# Reading the interface of a minibinder on a DUF1330 protein

The surface this binder covers has two parts: a helical patch mixing nonpolar and polar side chains, and neighbouring strands that carry arginines, an isoleucine and a glutamate. It belongs to a DUF1330 domain-containing protein from Cytophagales. The binder, 75 residues long, meets it with an N-terminal loop and two helices.

Target sequence: METPPKAYLVLDLEVTDPAGMARYREQALPLVVQYGGRTIIRELNPVTLEGDWKPKAFVVHEFKDREAALRFYHSEEYAPLKALRNASTRSNGVLVDGLS

Starting binder: QKSYLKMSRSEKIAFLEREIAKARAELAELIREYEALRRSGSSSPEEIARARLKVKKAERSLEFLIEMLEYVLNN

This is the structural model for those sequences.
Amino acid sequence: METPPKAYLVLDLEVTDPAGMARYREQALPLVVQYGGRTIIRELNPVTLEGDWKPKAFVVHEFKDREAALRFYHSEEYAPLKALRNASTRSNGVLVDGLS
Amino acid sequence: QKSYLKMSRSEKIAFLEREIAKARAELAELIREYEALRRSGSSSPEEIARARLKVKKAERSLEFLIEMLEYVLNN
């Protein structure tokens, strides 16, 4: 039985309400840590290399595995923060496994 | 375990200080591993590069934790 790979919660976002986003971030980032994740990328000026996708900000949270990331994402604690993020940004998110 | 969202200010500080201490200990260990690989005559460039990236990732993660604590201390 292999150790599951790390998982990466990837969010692009365009902030539409800076005050709401600040309230989101101050609560959500420590909650990520409490669920065993850590923020490894916070890029506020991504360089677009090709295509029509032009993210304004790009955030990656690393979790020890997919199960941990899903526990965070679907937790009762995160639900109101997810709503605050959605009200404060236009954003997209995906969860992907890493190679290791 | 108490959700961070339900923690008092002092509980948040204590939680973040514990996480910072763990992150500093991990960073110190990763630095030692990186330095040991650099001194070894048998380490590949790929092993050294991977160890360096682990150090950089741990440094960035620690910086974010410190930022979280500073926010709580100032608010």
């Amino acid at each position: 039985m292999e150790t599951p790979p790390k998982a990466y919660l990837v969010l692009d976002l365009e902030v539409t309400d800076p005050a709401g986003m600040a309230r989101y971030r101050e609560q959500a980032l420590p909650l990520v840590v409490q669920y065993g994740g850590r923020t490894i990328i916070r890029e506020l000026n991504p360089v677009t290399l090709e295509g029509d996708w032009k993210p304004k900000a790009f955030v990656v949270h690393e979790f020890k595995d997919r199960e941990a990331a899903l526990r965070f994402y679907h937790s009762e604690e995160y639900a109101p923060l997810k709503a605050l993020r959605n009200a404060s940004t236009r954003s997209n998110g995906v969860l992907v496994d890493g190679l290791s | 375990q108490k959700s961070y969202l339900k923690m008092s200010r002092s509980e948040k500080i204590a939680f973040l200080e514990r996480e910072i201490a763990k992150a500093r200990a991990e960073l110190a260990e990763l630095i030692r591993e990186y330095e040991a690989l650099r001194r070894s005559g048998s380490s590949s460039p790929e092993e050294i590069a991977r160890a360096r990236l682990k150090v950089k990732k741990a440094e960035r993660s620690l910086e974010f934790l410190i930022e979280m604590l500073e926010y709580v201390l100032n608010n």

All structures and effects on binding here are computed predictions, not measurements. Each variant is made from the best design so far and compared with it, and its mutations are carried forward only if the modelled interface improves.

## The second helix

What happens when Lys54Glu reverses a charge on the binder's second helix? The predicted effect is positive. The lysine has no steady contact, whereas the glutamate forms a salt bridge with the target's Arg38, and the binder's Lys57 gains a hydrogen bond to the target's Tyr8. The new pairing seems to outweigh having the target's like-charged Glu62 nearby. This variant becomes the best design so far.

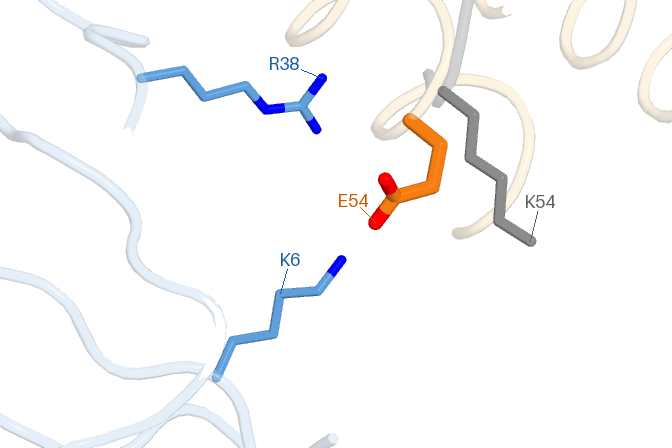
Lys54Glu with the target's Lys6 and Arg38; in the close-ups the old side chain is gray, the new one orange and target residues blue. In every panel, a dashed line is a polar contact in that particular model; the text follows the consensus of the predictions, so the two can differ.

What about Lys57Ala, one turn along? The modelled interface deteriorates. Although it sits near the target's positive Arg38, the lysine rests on Ile40, hydrogen-bonds to Tyr8 and pairs with Glu62. Alanine only grazes Arg38 and Ile40, which suggests that a long chain with a charged tip is worth some repulsion here.

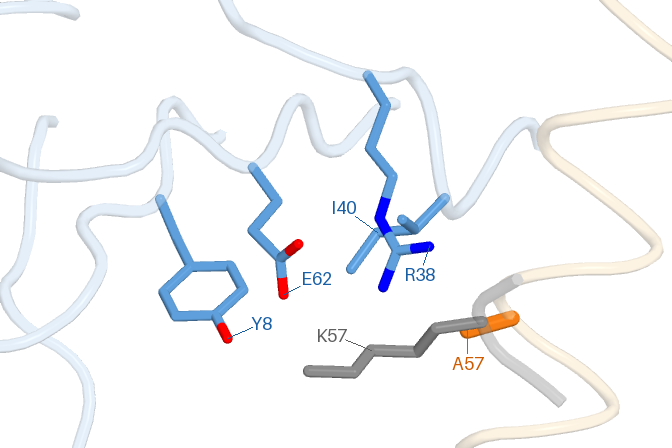
Lys57Ala with the target's Tyr8, Arg38, Ile40 and Glu62.

How does Tyr71Asp fare, near the end of this helix? The prediction is essentially unchanged, and Tyr71 stays. Its ring lies against the target's Glu26, while aspartate merely brushes Arg25, so the ring's contact appears to contribute little.

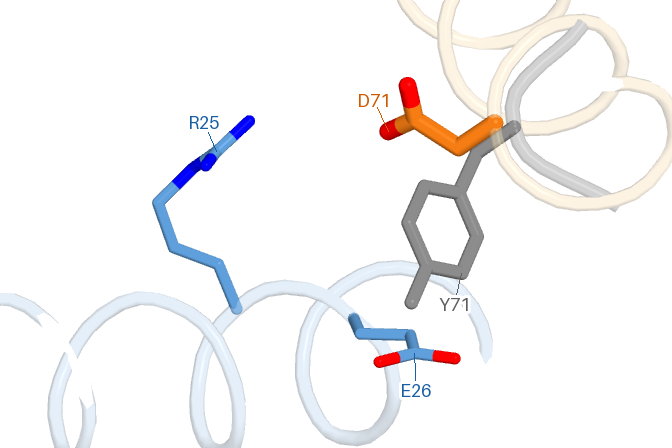
Tyr71Asp with the target's Arg25 and Glu26.

## The N-terminal loop and the helices

What does Tyr4Glu do in the binder's loop? It brings a large predicted loss. Tyrosine sits against the target's Pro30, and its backbone hydrogen-bonds to Gln34. With glutamate, the binder cannot be placed reliably, so there are no new contacts to read. Aromatic rings pack well on proline, and this one may anchor the loop.

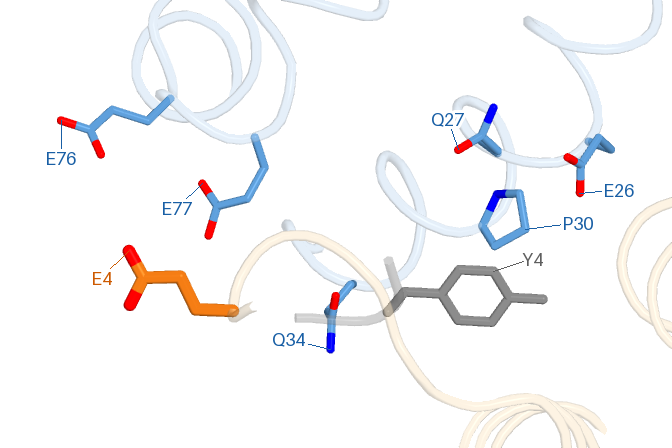
Tyr4Glu, laid onto the earlier design's pose, with target residues including Gln27, Pro30 and Gln34.

And Ser3Thr/Phe15Ser, changing the loop and first helix together? The predicted effect is strongly negative. Ser3 lightly touches the target's Leu31, Gln34 and Glu77, and Phe15 covers Val33 and Gln34. The binder now adopts a different pose, in which neither replacement holds a contact. Losing the ring is a plausible cause, but this pair cannot separate the two mutations.

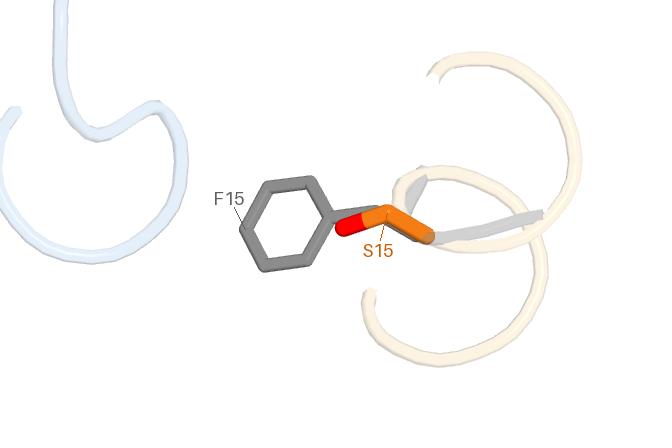
Phe15Ser, with the old binder laid onto the new pose and no target residue near enough to draw.

Where does Ala58Tyr/Tyr71Arg, on the second helix, lead? To a predicted loss. Tyr58 packs against and hydrogen-bonds to the target's Arg38, which alanine hardly reaches. However, Arg71 gives up the contact with the target's Glu26 and approaches its like-charged Arg42, and the binder's Lys57 loses its bond to Tyr8. Either cost might outweigh the added contact.

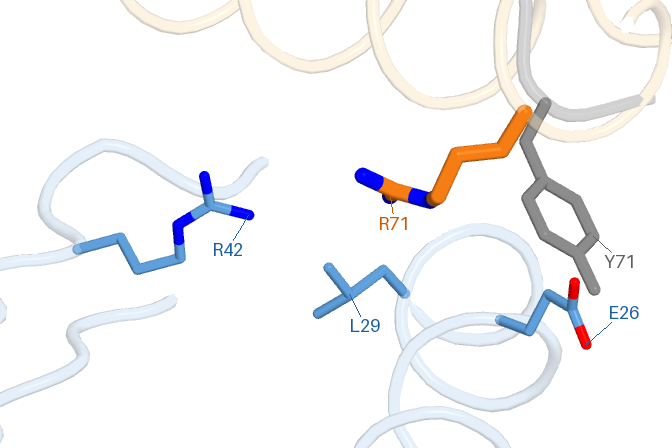
Tyr71Arg with the target's Glu26, Leu29 and Arg42.

What comes of Ser3Leu/Ala58Asp? The modelled interface deteriorates sharply. Locally things look reasonable: Leu3 rests on the target's Glu77, and Asp58 makes a salt bridge with Arg38. Elsewhere, though, the binder's Leu5 leaves Glu77, and its Leu65 and Met68 leave Val33. The new contacts seem to come at the expense of wider packing.

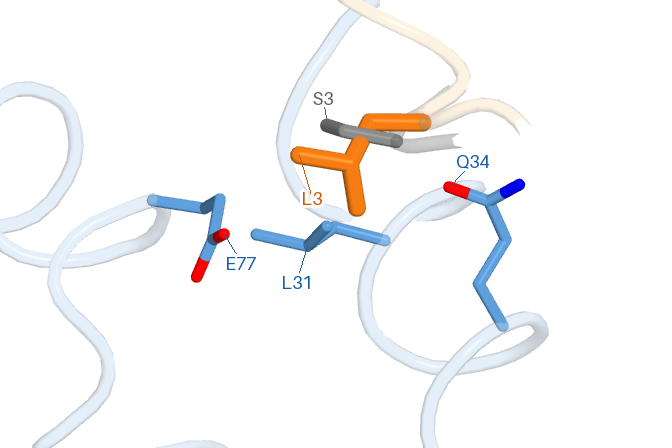
Ser3Leu with the target's Leu31, Gln34 and Glu77.

What if Glu67Phe/Tyr71Trp places large aromatics late in the second helix? The predicted effect is negative. Trp71 keeps the packing on the target's Glu26 and adds a hydrogen bond to it. Phe67 finds no lasting partner, whereas Glu67 pairs with the target's Arg42. That missing salt bridge is the likelier cause, though neither mutation is tested alone.

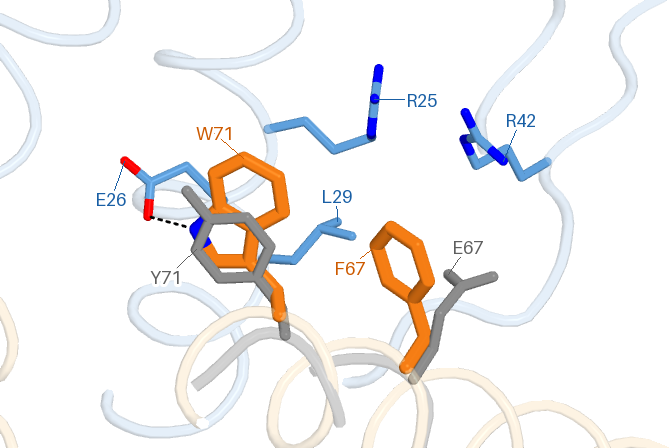
Glu67Phe/Tyr71Trp with the target's Arg25, Glu26, Leu29 and Arg42.

## Opposite the target's strands, and the loop

How does Glu26Ala/Lys57Arg, with a mutation in each binder helix, compare? It gives a predicted loss. The binder's Glu26 forms a salt bridge with the target's Arg38, and alanine offers nothing in its place. Arg57 keeps the positive charge but only skims Tyr8, Arg38 and Glu62. Conserving charge need not conserve contacts, although either mutation could explain the outcome.

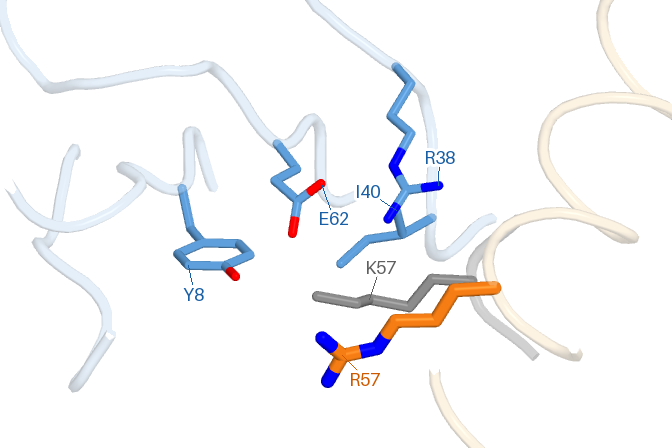
Lys57Arg with the target's Tyr8, Arg38, Ile40 and Glu62.

What is the effect of Leu5Met/Ser61Tyr, in the loop and second helix? It is a large predicted loss. Met5 retains leucine's contacts with the target's Glu77 and Leu81 but loses Gln27. Tyr61 lies against Arg38, as serine does, yet the binder's Glu54 salt bridge and Lys57 hydrogen bond disappear. The larger ring may disturb that polar cluster.

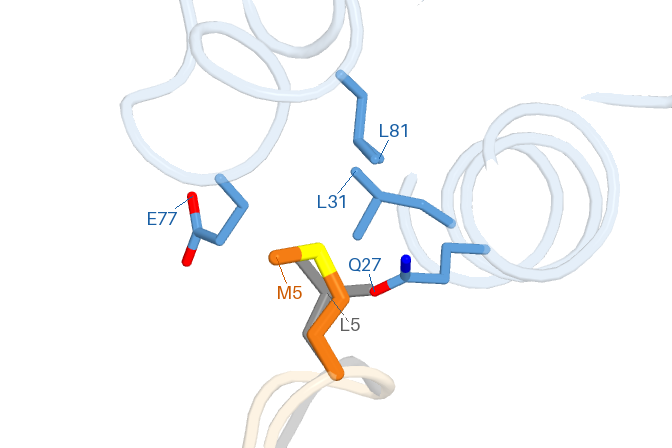
Leu5Met with the target's Gln27, Leu31, Glu77 and Leu81.

What follows from Lys57Ala/Ala58Val? The modelled interface deteriorates, as it does with Lys57Ala alone. Ala57 just reaches the target's Ile40, and Val58 is as marginal to Arg38 as alanine. The binder also loses the Glu54 salt bridge and Met68's contact with Val33. Valine shows no sign of compensating for the lysine.

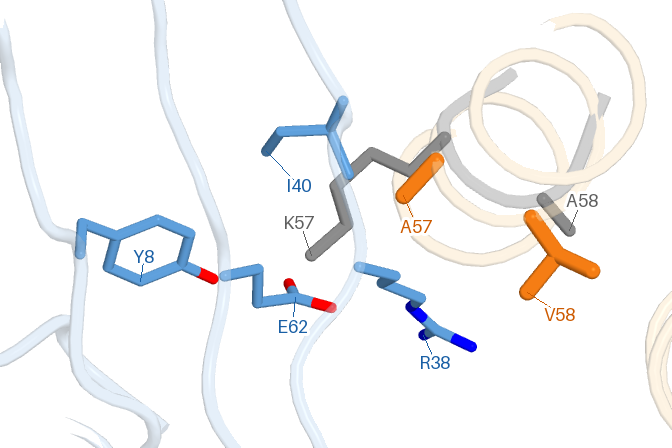
Lys57Ala/Ala58Val with the target's Tyr8, Arg38, Ile40 and Glu62.

And if Leu5Val/Lys57Thr installs shorter, branched side chains? The predicted effect is strongly negative. Val5 scarcely reaches the target's Gln27, Glu77 and Leu81, all of which leucine packs against. Thr57 keeps only Ile40, the pose shifts, and the binder's Glu54 parts from Arg38. Reduced reach at both sites probably contributes.

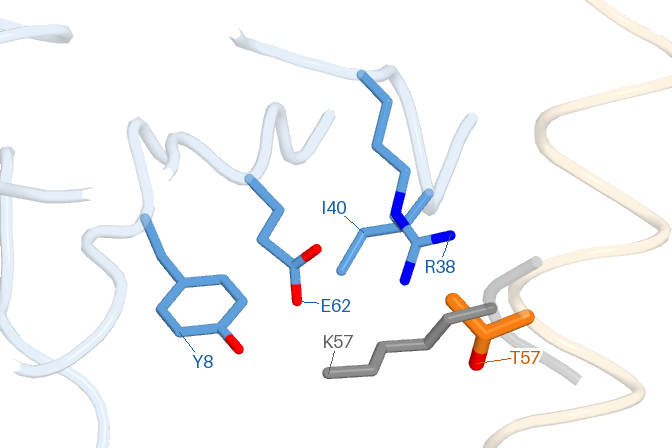
Lys57Thr with the target's Tyr8, Arg38, Ile40 and Glu62.

What does Ser3Arg do on its own? The predicted loss is large. The binder takes another pose, where arginine has no stable partner. Serine's faint contacts with the target's Leu31, Gln34 and Glu77 hardly explain so much. Since the threonine and leucine variants also fare badly, this loop position may need a small residue.

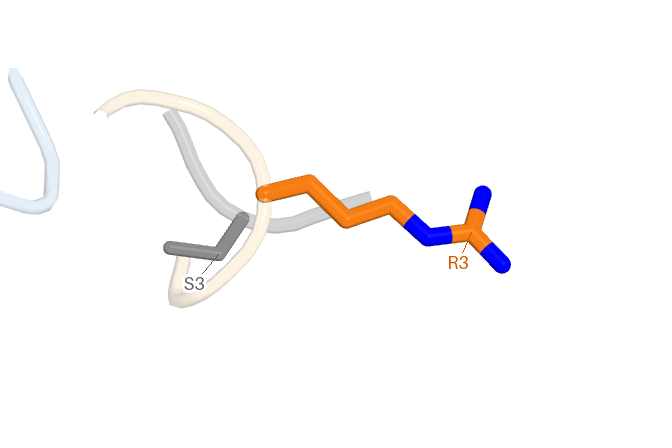
Ser3Arg, with the old binder laid onto the new pose and no target residue near enough to draw.

How does the second helix respond to Lys57Ile/Ser61His? With a predicted loss. Both new side chains pack against the target's Arg38, but isoleucine cannot supply lysine's bonds to Tyr8 and Glu62, and it loses Ile40 as well. Extra packing on the arginine appears to be a poor substitute.

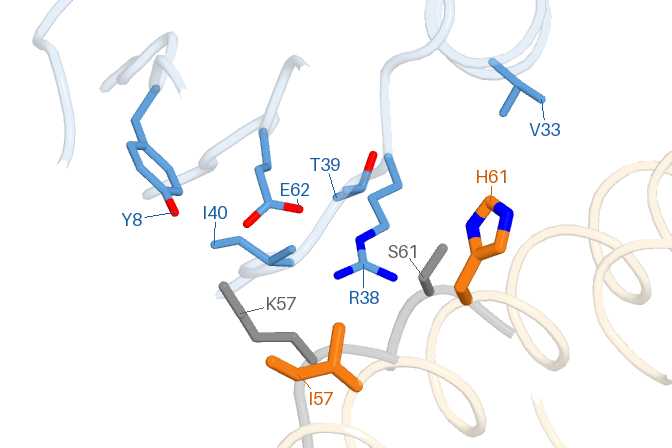
Lys57Ile/Ser61His with the target's Tyr8, Val33, Arg38, Thr39, Ile40 and Glu62.

## Along both helices

What about Phe15Leu/Glu54Asp, which keeps each residue's chemical class? The modelled interface deteriorates severely. In a different pose, Leu15 meets the target's Pro18 instead of Val33 and Gln34, and Asp54 lacks the salt bridge to Arg38. Shape and length may matter as much as class, though the separate effects are unknown.

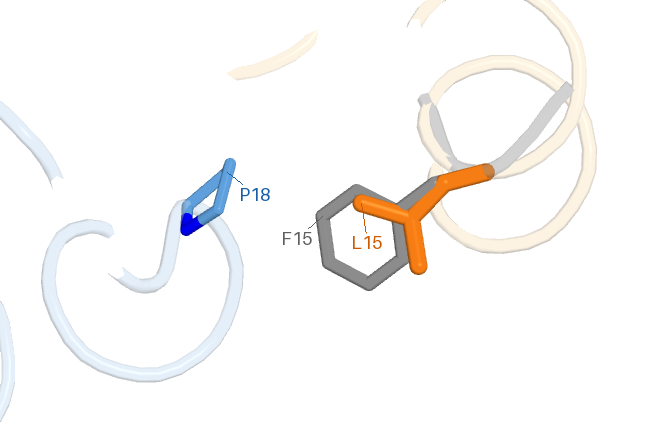
Phe15Leu, with the old binder laid onto the new pose, beside the target's Pro18.

What results from Lys57Glu/Glu67Pro? A large predicted loss. Glu57 engages the target's Arg38 through packing, a salt bridge and a backbone hydrogen bond, and the binder's Ser61 trades packing on it for a hydrogen bond. Meanwhile the salt bridges from binder positions 54, 57 and 67 to Arg38, Glu62 and Arg42, respectively, are gone. Proline may also distort the helix, since it lacks a backbone amide hydrogen.

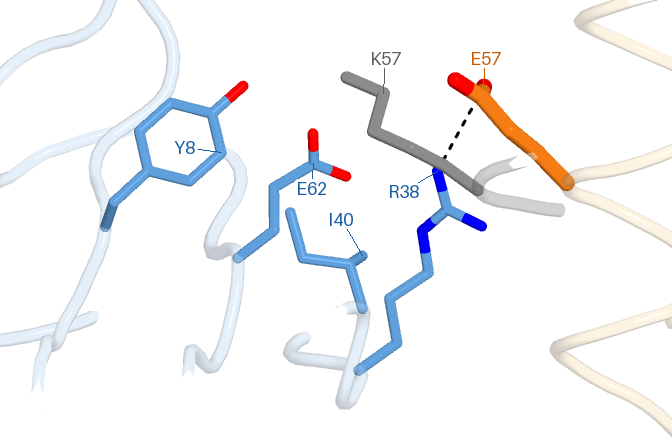
Lys57Glu with the target's Tyr8, Arg38, Ile40 and Glu62.

How does Phe15Arg fare by itself? The predicted effect is strongly negative. Arginine abandons the target's Val33 and Gln34 and pairs with Asp17 in a different pose. Every variant lacking Phe15 is repositioned, and here no other mutation shares responsibility, suggesting that the ring helps seat the binder.

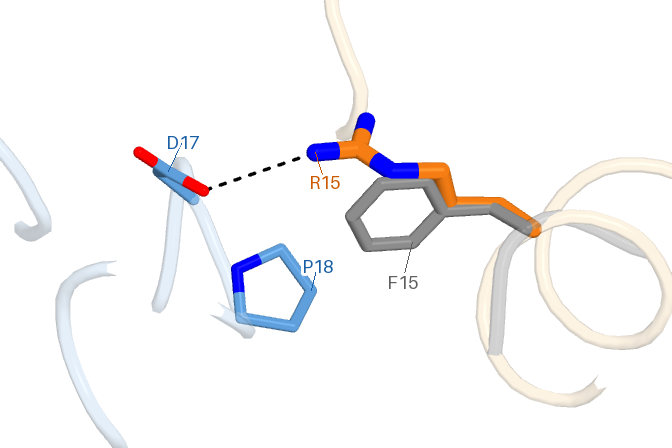
Phe15Arg, with the old binder laid onto the new pose, beside the target's Asp17 and Pro18.

What happens with Glu19Asn/Tyr71Thr, one mutation in each helix? The modelled interface improves, and this becomes the best design so far. Asn19 lies against the target's Val33 and Thr71 against its Glu26, just as their predecessors do, so these contacts do not explain the gain. Removing a charge beside nonpolar Val33 might help, but neither mutation can be credited alone.

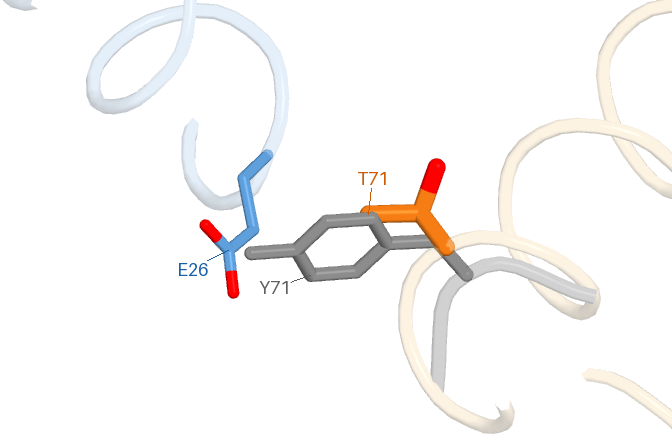
Tyr71Thr with the target's Glu26.

What does Lys57Trp/Arg60Leu do to this updated design? It produces a large predicted loss. Trp57 stays on the target's Ile40 but cannot pair with Glu62. Leu60 only brushes Ile40, where arginine also grazes Thr39 and Arg42, and the binder's Phe64 loses its contact with Ile40. Nonpolar side chains seem a poor match for this charged stretch.

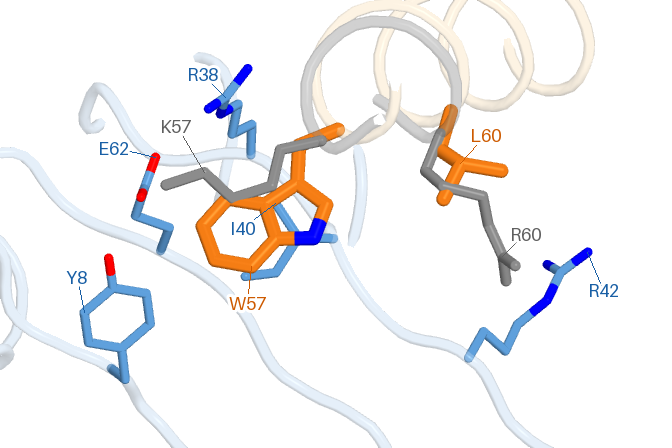
Lys57Trp/Arg60Leu with the target's Tyr8, Arg38, Ile40, Arg42 and Glu62.

## The whole interface

The best design overall carries Glu19Asn/Lys54Glu/Tyr71Thr. It shows a predicted gain over the start, and its interface is modelled with confidence.

Final binder: QKSYLKMSRSEKIAFLERNIAKARAELAELIREYEALRRSGSSSPEEIARARLEVKKAERSLEFLIEMLETVLNN

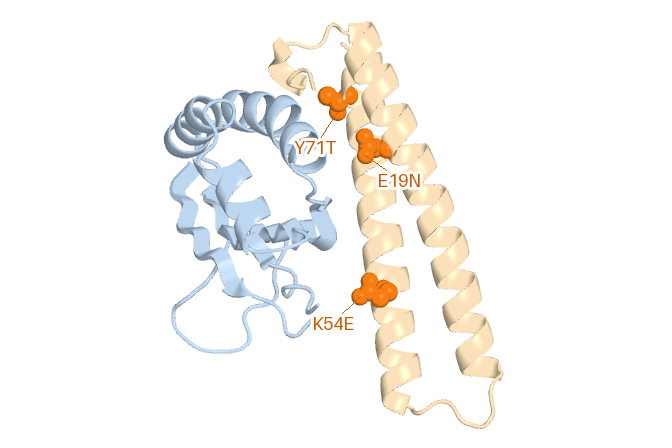
The final complex, with the target pale blue, the binder pale orange and side chains that differ from the start as orange spheres.

What, then, does this target want? On its helical patch, the predictions favor aromatic and nonpolar packing: the binder's Tyr4 on Pro30, Phe15 on Val33 and Gln34, and Leu5 on Gln27, Glu77 and Leu81, with a small serine at loop position 3. The binder's Phe64, Leu65 and Met68 extend the packing across the site, though they are never mutated.

Across the strands, the predictions favor complementary charges with enough reach: the binder's Glu54 for Arg38, Lys57 for Glu62 and, less certainly, Glu67 for Arg42. Binder position 71 needs no ring, and threonine there is favored together with asparagine at 19.

The predictions argue against replacing the rings at binder positions 4 and 15, enlarging Ser3 or giving up Lys57. Variants with bulkier residues at 58 or 61 also fare poorly, although always alongside another mutation. Above all, they discourage adding a contact at the cost of the packing and charge pairs already in place.